Substitutions in an antibody Fv against a PilZ domain-containing protein

The target is a PilZ domain-containing protein from Electrothrix: MVDDSRFRKQDRVKLRGYIADITDGIYEYDAIVEDVSFEGLCLTDMSNKFAVEKKIYTAVIVGGPDADSYKLQVQPRWVRRHGDFIEVGFTVIRSPTKWKRFIRELIPKKGTVGMEGEWEHCSNLSVW

The starting Fv, numbered sequentially along each chain, is: VH: EVQLLESGGGLVQPGGSLRLTCATSGFSSDRYAFSWVRQAPGKGLEWVSSYSPEGGTAYYADSVKGRFTISRDNSKSTLSLHMNSLRAEDSALYFCAKGFELEGGPAIIKSWGQGTLVTVSS VL: DIQMTQSPSTLSASVGDRVTITCRASQSISKALAWYQQKPGKAPKLLIYTASTLKSGVPSRFSGSGSGTEFTLTISSLQPDDFATYYCQHQYFDVGTFGQGTKVEIK

Folding the sequences together gives this model.
Amino acid sequence: MVDDSRFRKQDRVKLRGYIADITDGIYEYDAIVEDVSFEGLCLTDMSNKFAVEKKIYTAVIVGGPDADSYKLQVQPRWVRRHGDFIEVGFTVIRSPTKWKRFIRELIPKKGTVGMEGEWEHCSNLSVW
Amino acid sequence: EVQLLESGGGLVQPGGSLRLTCATSGFSSDRYAFSWVRQAPGKGLEWVSSYSPEGGTAYYADSVKGRFTISRDNSKSTLSLHMNSLRAEDSALYFCAKGFELEGGPAIIKSWGQGTLVTVSS
Amino acid sequence: DIQMTQSPSTLSASVGDRVTITCRASQSISKALAWYQQKPGKAPKLLIYTASTLKSGVPSRFSGSGSGTEFTLTISSLQPDDFATYYCQHQYFDVGTFGQGTKVEIK
Repeated sequence: MVDDSRFRKQDRVKLRGYIADITDGIYEYDAIVEDVSFEGLCLTDMSNKFAVEKKIYTAVIVGGPDADSYKLQVQPRWVRRHGDFIEVGFTVIRSPTKWKRFIRELIPKKGTVGMEGEWEHCSNLSVW
Repeated sequence: EVQLLESGGGLVQPGGSLRLTCATSGFSSDRYAFSWVRQAPGKGLEWVSSYSPEGGTAYYADSVKGRFTISRDNSKSTLSLHMNSLRAEDSALYFCAKGFELEGGPAIIKSWGQGTLVTVSS
Repeated sequence: DIQMTQSPSTLSASVGDRVTITCRASQSISKALAWYQQKPGKAPKLLIYTASTLKSGVPSRFSGSGSGTEFTLTISSLQPDDFATYYCQHQYFDVGTFGQGTKVEIK
């Protein structure tokens, strides 16, 4: 976790219709993708039981009209709690070339995600 | 540790009615689609009804259309299946299922409840 | 509506065997197909979604392939825990038809 709630320096793009399947090899979690960048991934609707630990998780992201899938290695950086569920920001540690291409094709869209906008979703942020 | 939890099953006479309920708390309701799927003893899985968050639309299998109504109460985090004019062939274990609808693509069922038994018998 | 036809209906196999189950859709469903495992008295368990994406926690001996109308679930080396009934499903919530199931039994 990072202790800097305004730490994002990359353009972030909000996604709709993308889900994540996350595991540390022991426990498994379902989530919804909120937004993405080259180095960042925000997941929401995660179980309150997700223990936010400084370790690497495997995340399979699936979405879009062709049900494309991407296998990522990610590490939690911050958490926002919503009572019934949590929202977790991750750094993308490793990603396939097709993921990088996918993000590159998204980022030229102006006005979709600003660096300040993503921090505004992080009130009550717990970092480490 | 919220799970899909069905209730409301039981024994009912032909022509009777039942209301099944599925507790769906612990999930954002505006992003999930929900389904009822049934399984008669010794038989396969049969889709019954779905509720899509996109437009708030309900869908039904032809075998139950006009007799069953699916509804979602986001404030109480419950999904309901109102079953009327029940027939012997409606006897089954009824599962609640949670899925996610991909943008412009198929829905994915990620979670199933344990089921609630409906028996229609004279 | 889209009909899903599974074959075989029953399959006898030994531990270590390679098992293949097929599912045919009556019209193209692109990659919109899921595979489930069900043991007696239990809820179905998702194995594969979007034709070939393995659900986390599912052993890598399971794999899925296909697109359009023809789909396959493969177990590369059958294990004792794999004796179960398997279902394919077309993955639209507005129409969610299942195949009739394939029971994998010990030989």

Every structure here comes from a model, and every effect on binding is predicted from those structures rather than measured.

1. We begin with VH F100W and VL S56A. F100, in CDR-H3, lies against target G17, Y18, I19 and I32; S56, in CDR-L2, hydrogen-bonds to target D21 and touches T23. The mutant ranks lower than the start, which remains the incumbent. Tryptophan trades target G17 and Y18 for D30, while alanine keeps the backbone bond to D21 but has no hydroxyl to offer. Either change could be the cost.

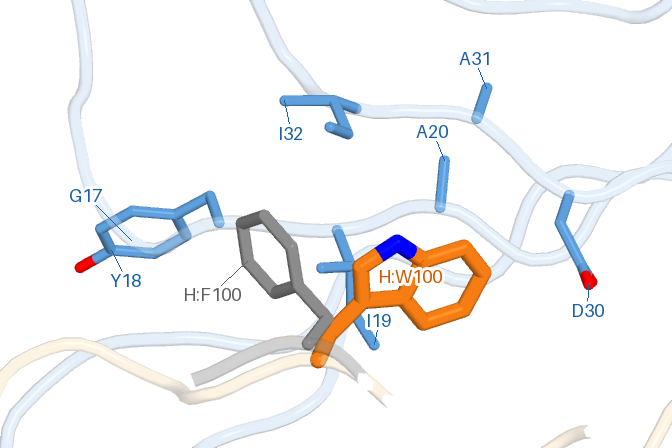
VH F100W, with the old side chain gray, the new one orange, and target residues including G17, I19, D30 and I32 blue. Each close-up shows one of several predicted models, with close polar atoms joined by dashes; the text goes by what most predictions agree on, which may be fewer bonds.

2. Next come VH Y32L, at a CDR-H1 tyrosine resting on target I32, and VL S56D, at the serine bonded to target D21. This pair ranks far lower. The model cannot place the mutant reliably, so we have no contacts to read, though an aspartate beside target D21 would plausibly be repelled.

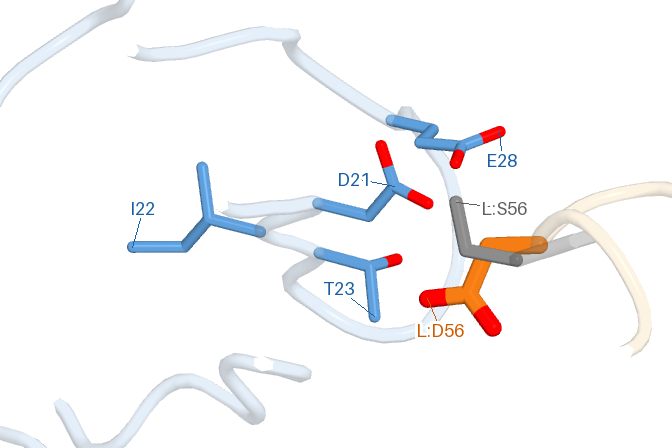
VL S56D with target D21, T23 and E28.

3. Now take VH F100Y, at the ring over target I19 and I32, with VL K55R, at a lysine salt-bridged to target D21 and D30. The ranking hardly moves, and the incumbent stays. Tyrosine adds a hydrogen bond to the backbone of target G17, while arginine keeps the bridge to D30 and loses D21. A gain and a loss may be cancelling.

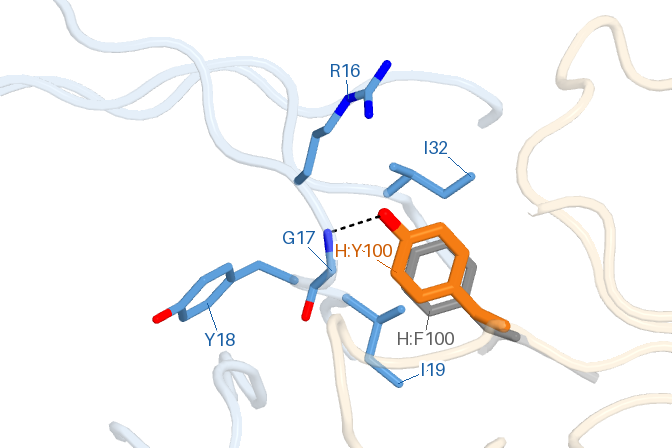
VH F100Y with target G17, I19 and I32.

4. VH P106I and VL Q91E alter CDR-H3 and CDR-L3 residues that make no lasting contact with the target. The mutant ranks higher and becomes the incumbent. Neither new residue engages the target steadily; VH K110 even loses its packing against target D30, and VL S56 its backbone bond to target D21. The contacts do not explain this gain.

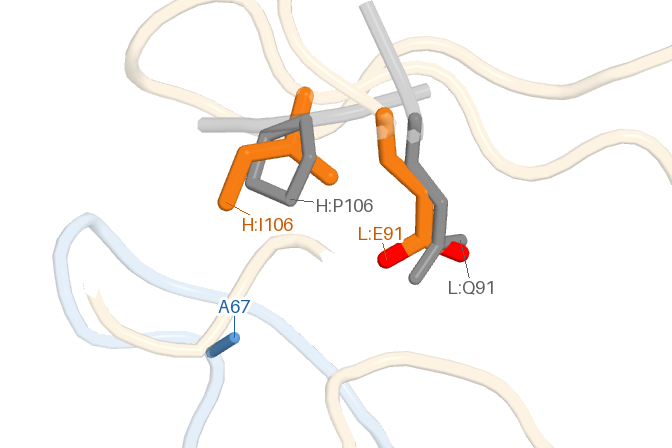
VH P106I and VL Q91E with target A67.

5. In this incumbent, VH E103 leans on the target loop at G64 and P65, and VL S56 on target D21 and E28. With VH E103M and VL S56N, the design ranks lower. Both new residues keep those neighbours, and VL K31 gains a salt bridge to target D68, so the contacts give no evident reason for the drop.

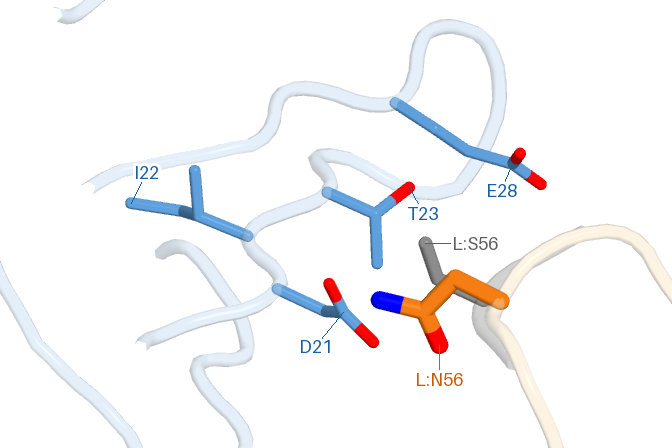
VL S56N with target D21, T23 and E28.

6. VH F34Y and VH F100Y each add a hydroxyl. F34 has no regular target partner, while F100 covers target G17, Y18, I19 and I32. Together they rank higher, and both are carried forward. Y100 meets target I19, D30 and I32; VH K110 settles back against target D30; and VL S56 recovers target T23 and its backbone bond to D21. Better seating across this strand surface may be the reason, but we cannot credit either substitution alone.

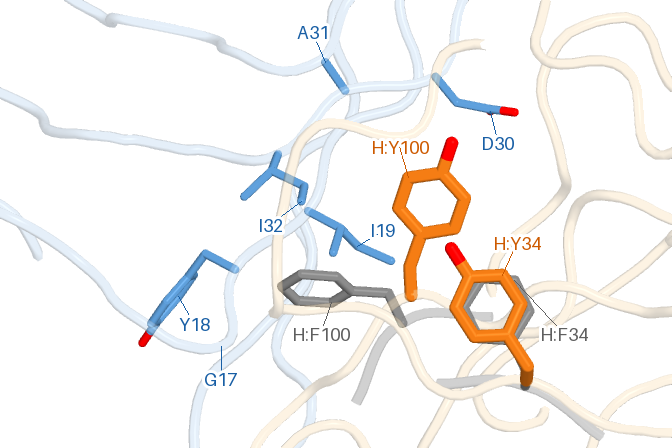
VH F100Y and VH F34Y with target I19, D30 and I32.

7. Consider VH R31Y with VL S56Y. R31 touches target I32 and bridges to E34, though it sits near the like charge of target R16. S56 nestles among target D21, T23 and E28. The result ranks far lower. Y31 contacts target R16 and I32 without the bridge, Y56 retains only target T23, and VL K55 swaps target D21 for E28. A ring at VL 56 may be too bulky for the arrangement around D21.

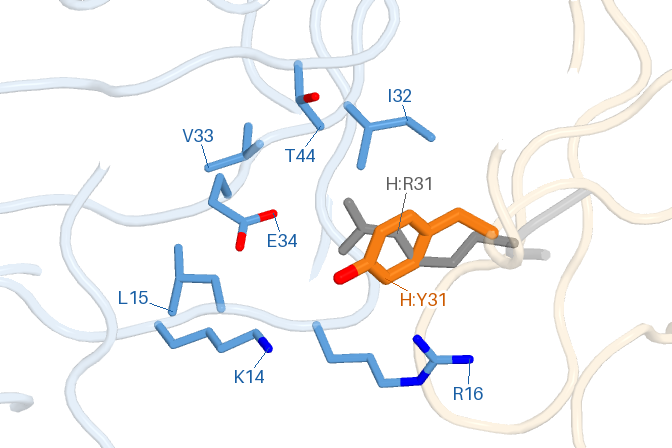
VH R31Y with target R16, I32 and E34.

8. This mutant combines VH R31F, Y32R and I108R. R31 pairs with target E34, Y32 lies on target I32 and hydrogen-bonds to D45, and I108 touches target I19. It ranks far lower, and no dependable binding geometry emerges. One likely problem is that arginines now occupy positions that faced the target's isoleucines, which cannot compensate a buried charge.

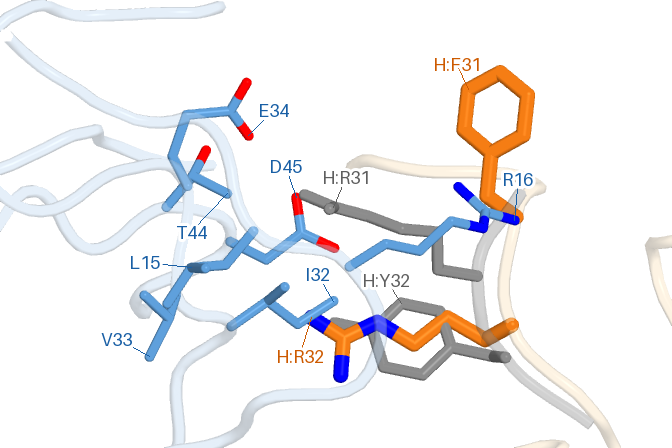
VH R31F and Y32R, laid onto the incumbent's pose, with target R16, I32, E34 and D45.

9. Within CDR-H3 we have VH E101P, G104N and I108V. E101 only grazes target G17 and I19, G104 has no consistent contact, and I108 rests on target I19. This combination ranks higher and takes over as incumbent. Valine keeps the I19 contact, proline skims target G17, Y18, I19 and I32, and asparagine brushes target P65. With such light new contacts, the benefit may lie in loop shape, which proline restricts, or in removing a charge near a hydrophobic patch.

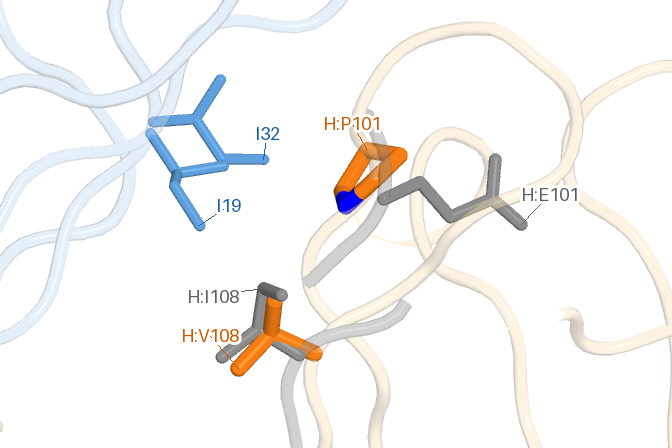
VH E101P and I108V with target I19 and I32.

10. We turn to VH F27S and V108E. F27 sits against target H82 and F85, with its backbone bonded to D45, and V108 covers target I19. The mutant ranks far lower. Serine still reaches target D45 and F85 but loses H82, glutamate scarcely meets I19, and VH K110 loses its bond to the backbone of target A20. Polar residues probably suit these hydrophobic contacts poorly, although we cannot divide the blame.

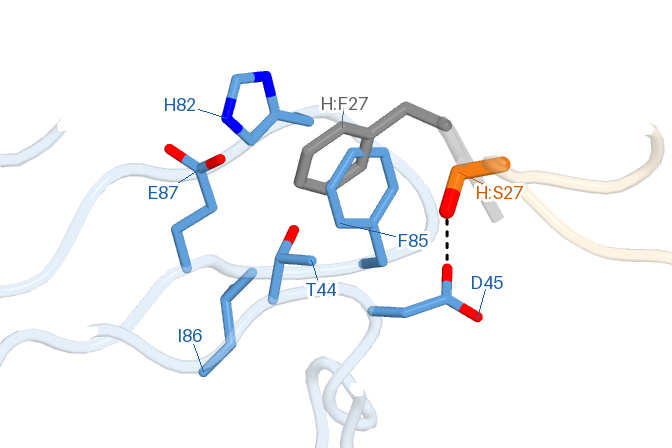
VH F27S with target D45, H82 and F85.

11. VH G26R changes a glycine that skirts target F85, and VH E54Q changes a CDR-H2 glutamate salt-bridged to target R16. The mutant ranks about level with the incumbent and is not kept. Arginine makes only glancing contact with target D84, the bridge to R16 disappears, and VH Y100 loses target A31. That bridge therefore seems dispensable, as exposed ion pairs often are.

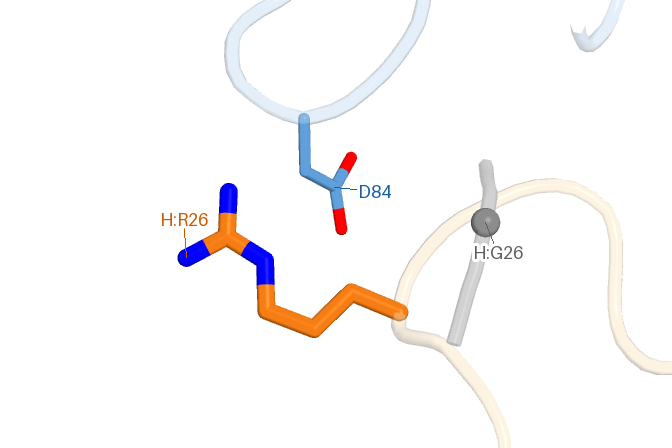
VH G26R with target D84, the incumbent laid onto the mutant's pose.

12. Then come VH S29H, at a serine without a stable target contact, and VL L54H, at a leucine just brushing target D21. The rank is essentially unchanged, so the incumbent stands. Each histidine is as uninvolved as the residue it replaces, which suggests that these positions contribute little.

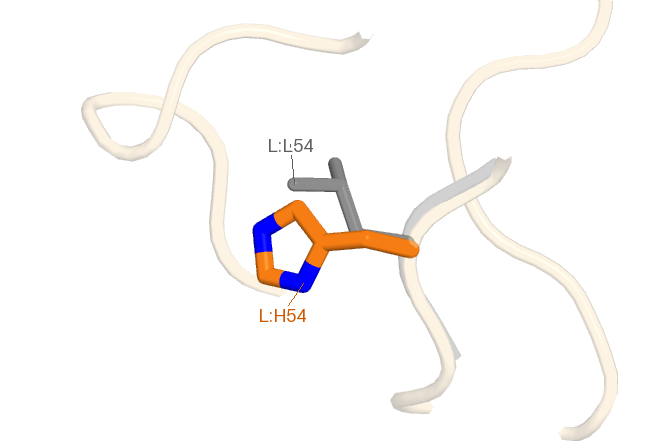
VL L54H, with no target residue near enough to be drawn.

13. Here the substitutions are VH S28D, VH E103D and VL S56G. The backbone of S28 bonds to target D45, E103 lies along target G64 and P65, and S56 contacts target D21, T23 and E28. This design ranks lower. D28 lets go of target D45, perhaps through charge repulsion, and the shorter D103 leaves its loop contacts to graze target R16 and G17. Glycine keeps only the backbone bond to target D21, and VH Y100 loses target A31. These losses may add up.

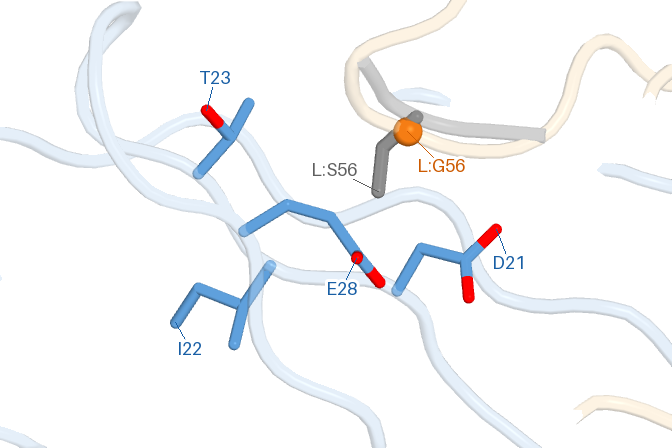
VL S56G with target D21, T23 and E28.

14. Now for VH G26K, S29K and R31W. G26 lightly touches target F85, S29 has no steady partner, and R31 lies on target I32 while bridging to E34. The mutant ranks about the same and is set aside. K26 reaches target D84, K29 stays unengaged, and tryptophan keeps target I32 while exchanging the bridge for a hydrogen bond to D45. So an aromatic residue can be tolerated at VH 31, hinting that the accompanying substitutions mattered in mutants 7 and 8.

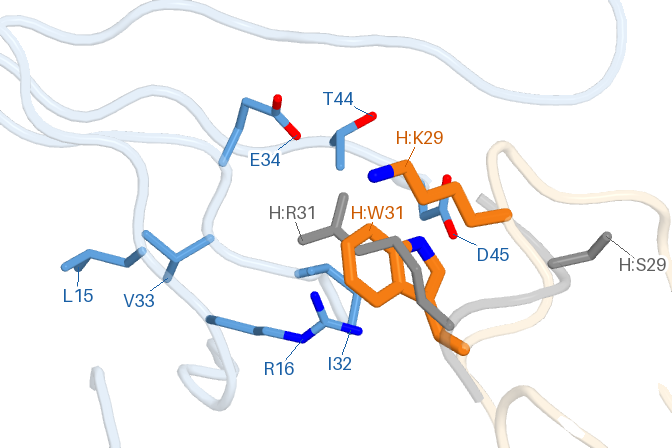
VH R31W and S29K with target I32, E34 and D45.

15. On the other chain we have VL Y49F, T50Q and T53P. Y49, a framework residue, hydrogen-bonds to target D21 and rests on V62; T50 touches target A67, and T53 target V62. This set ranks far lower. The V62 and A67 contacts survive, but phenylalanine loses D21. Elsewhere, VH E103 loses target P65, VL S56 loses target T23, and VL K31 no longer bonds to the backbone of target D66. The missing hydroxyl is a plausible cause, as is proline distorting CDR-L2.

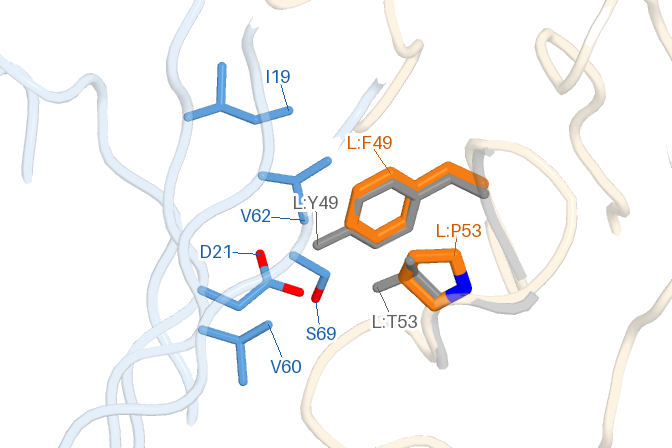
VL Y49F and T53P with target D21 and V62.

16. VH L102A shortens a leucine spanning target I19 and V62, and VL Y49D replaces the tyrosine against target D21 and V62. The mutant ranks far lower, and its placement on the target is uncertain. Presumably it suffers from stripping hydrophobic cover from V62, from bringing an acid toward D21, or from both.

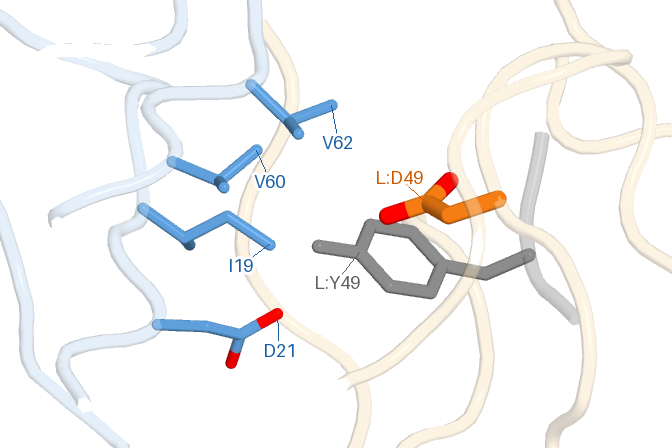
VL Y49D with target I19, D21 and V62.

The best design overall is mutant 9, which ranks far higher than the start and has a confidently predicted interface. It carries VH F34Y, F100Y, E101P, G104N, P106I and I108V, together with VL Q91E.

Its sequence is: VH: EVQLLESGGGLVQPGGSLRLTCATSGFSSDRYAYSWVRQAPGKGLEWVSSYSPEGGTAYYADSVKGRFTISRDNSKSTLSLHMNSLRAEDSALYFCAKGYPLENGIAVIKSWGQGTLVTVSS VL: DIQMTQSPSTLSASVGDRVTITCRASQSISKALAWYQQKPGKAPKLLIYTASTLKSGVPSRFSGSGSGTEFTLTISSLQPDDFATYYCQHEYFDVGTFGQGTKVEIK

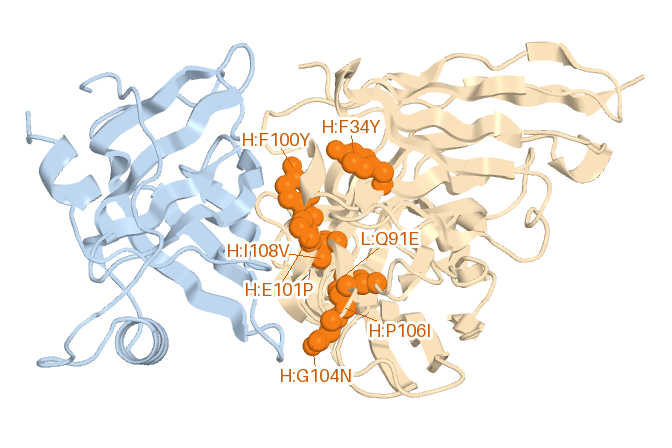
The whole final complex, with the target pale blue, the binder pale orange, and side chains that differ from the start as orange spheres.

So what does this target want? The predictions favor nonpolar cover for its I19, I32 and V62: rings at VH 32 and 100, leucine at VH 102, and valine or isoleucine at VH 108. They also favor phenylalanine at VH 27 against target H82 and F85.

For the target's acids, they favor positive charges and hydrogen-bond donors. VH K110 and VL K55 pair with target D21 and D30, VL Y49 and the backbone of VL S56 bond to D21, and CDR-H1 bonds to target D45. Every mutant replacing VL S56 ranks lower, though each also carries other changes.

The things to avoid appear to be charges facing the hydrophobic patch, acids beside target D21 or D45, and trimming the large side chains that carry the interface. VH 26, 29 and 54 and VL 54 look more forgiving. Each predicted gain includes substitutions at positions with little direct contact, so the predictions favor preserving the chemistry of the central contacts while varying the residues around them.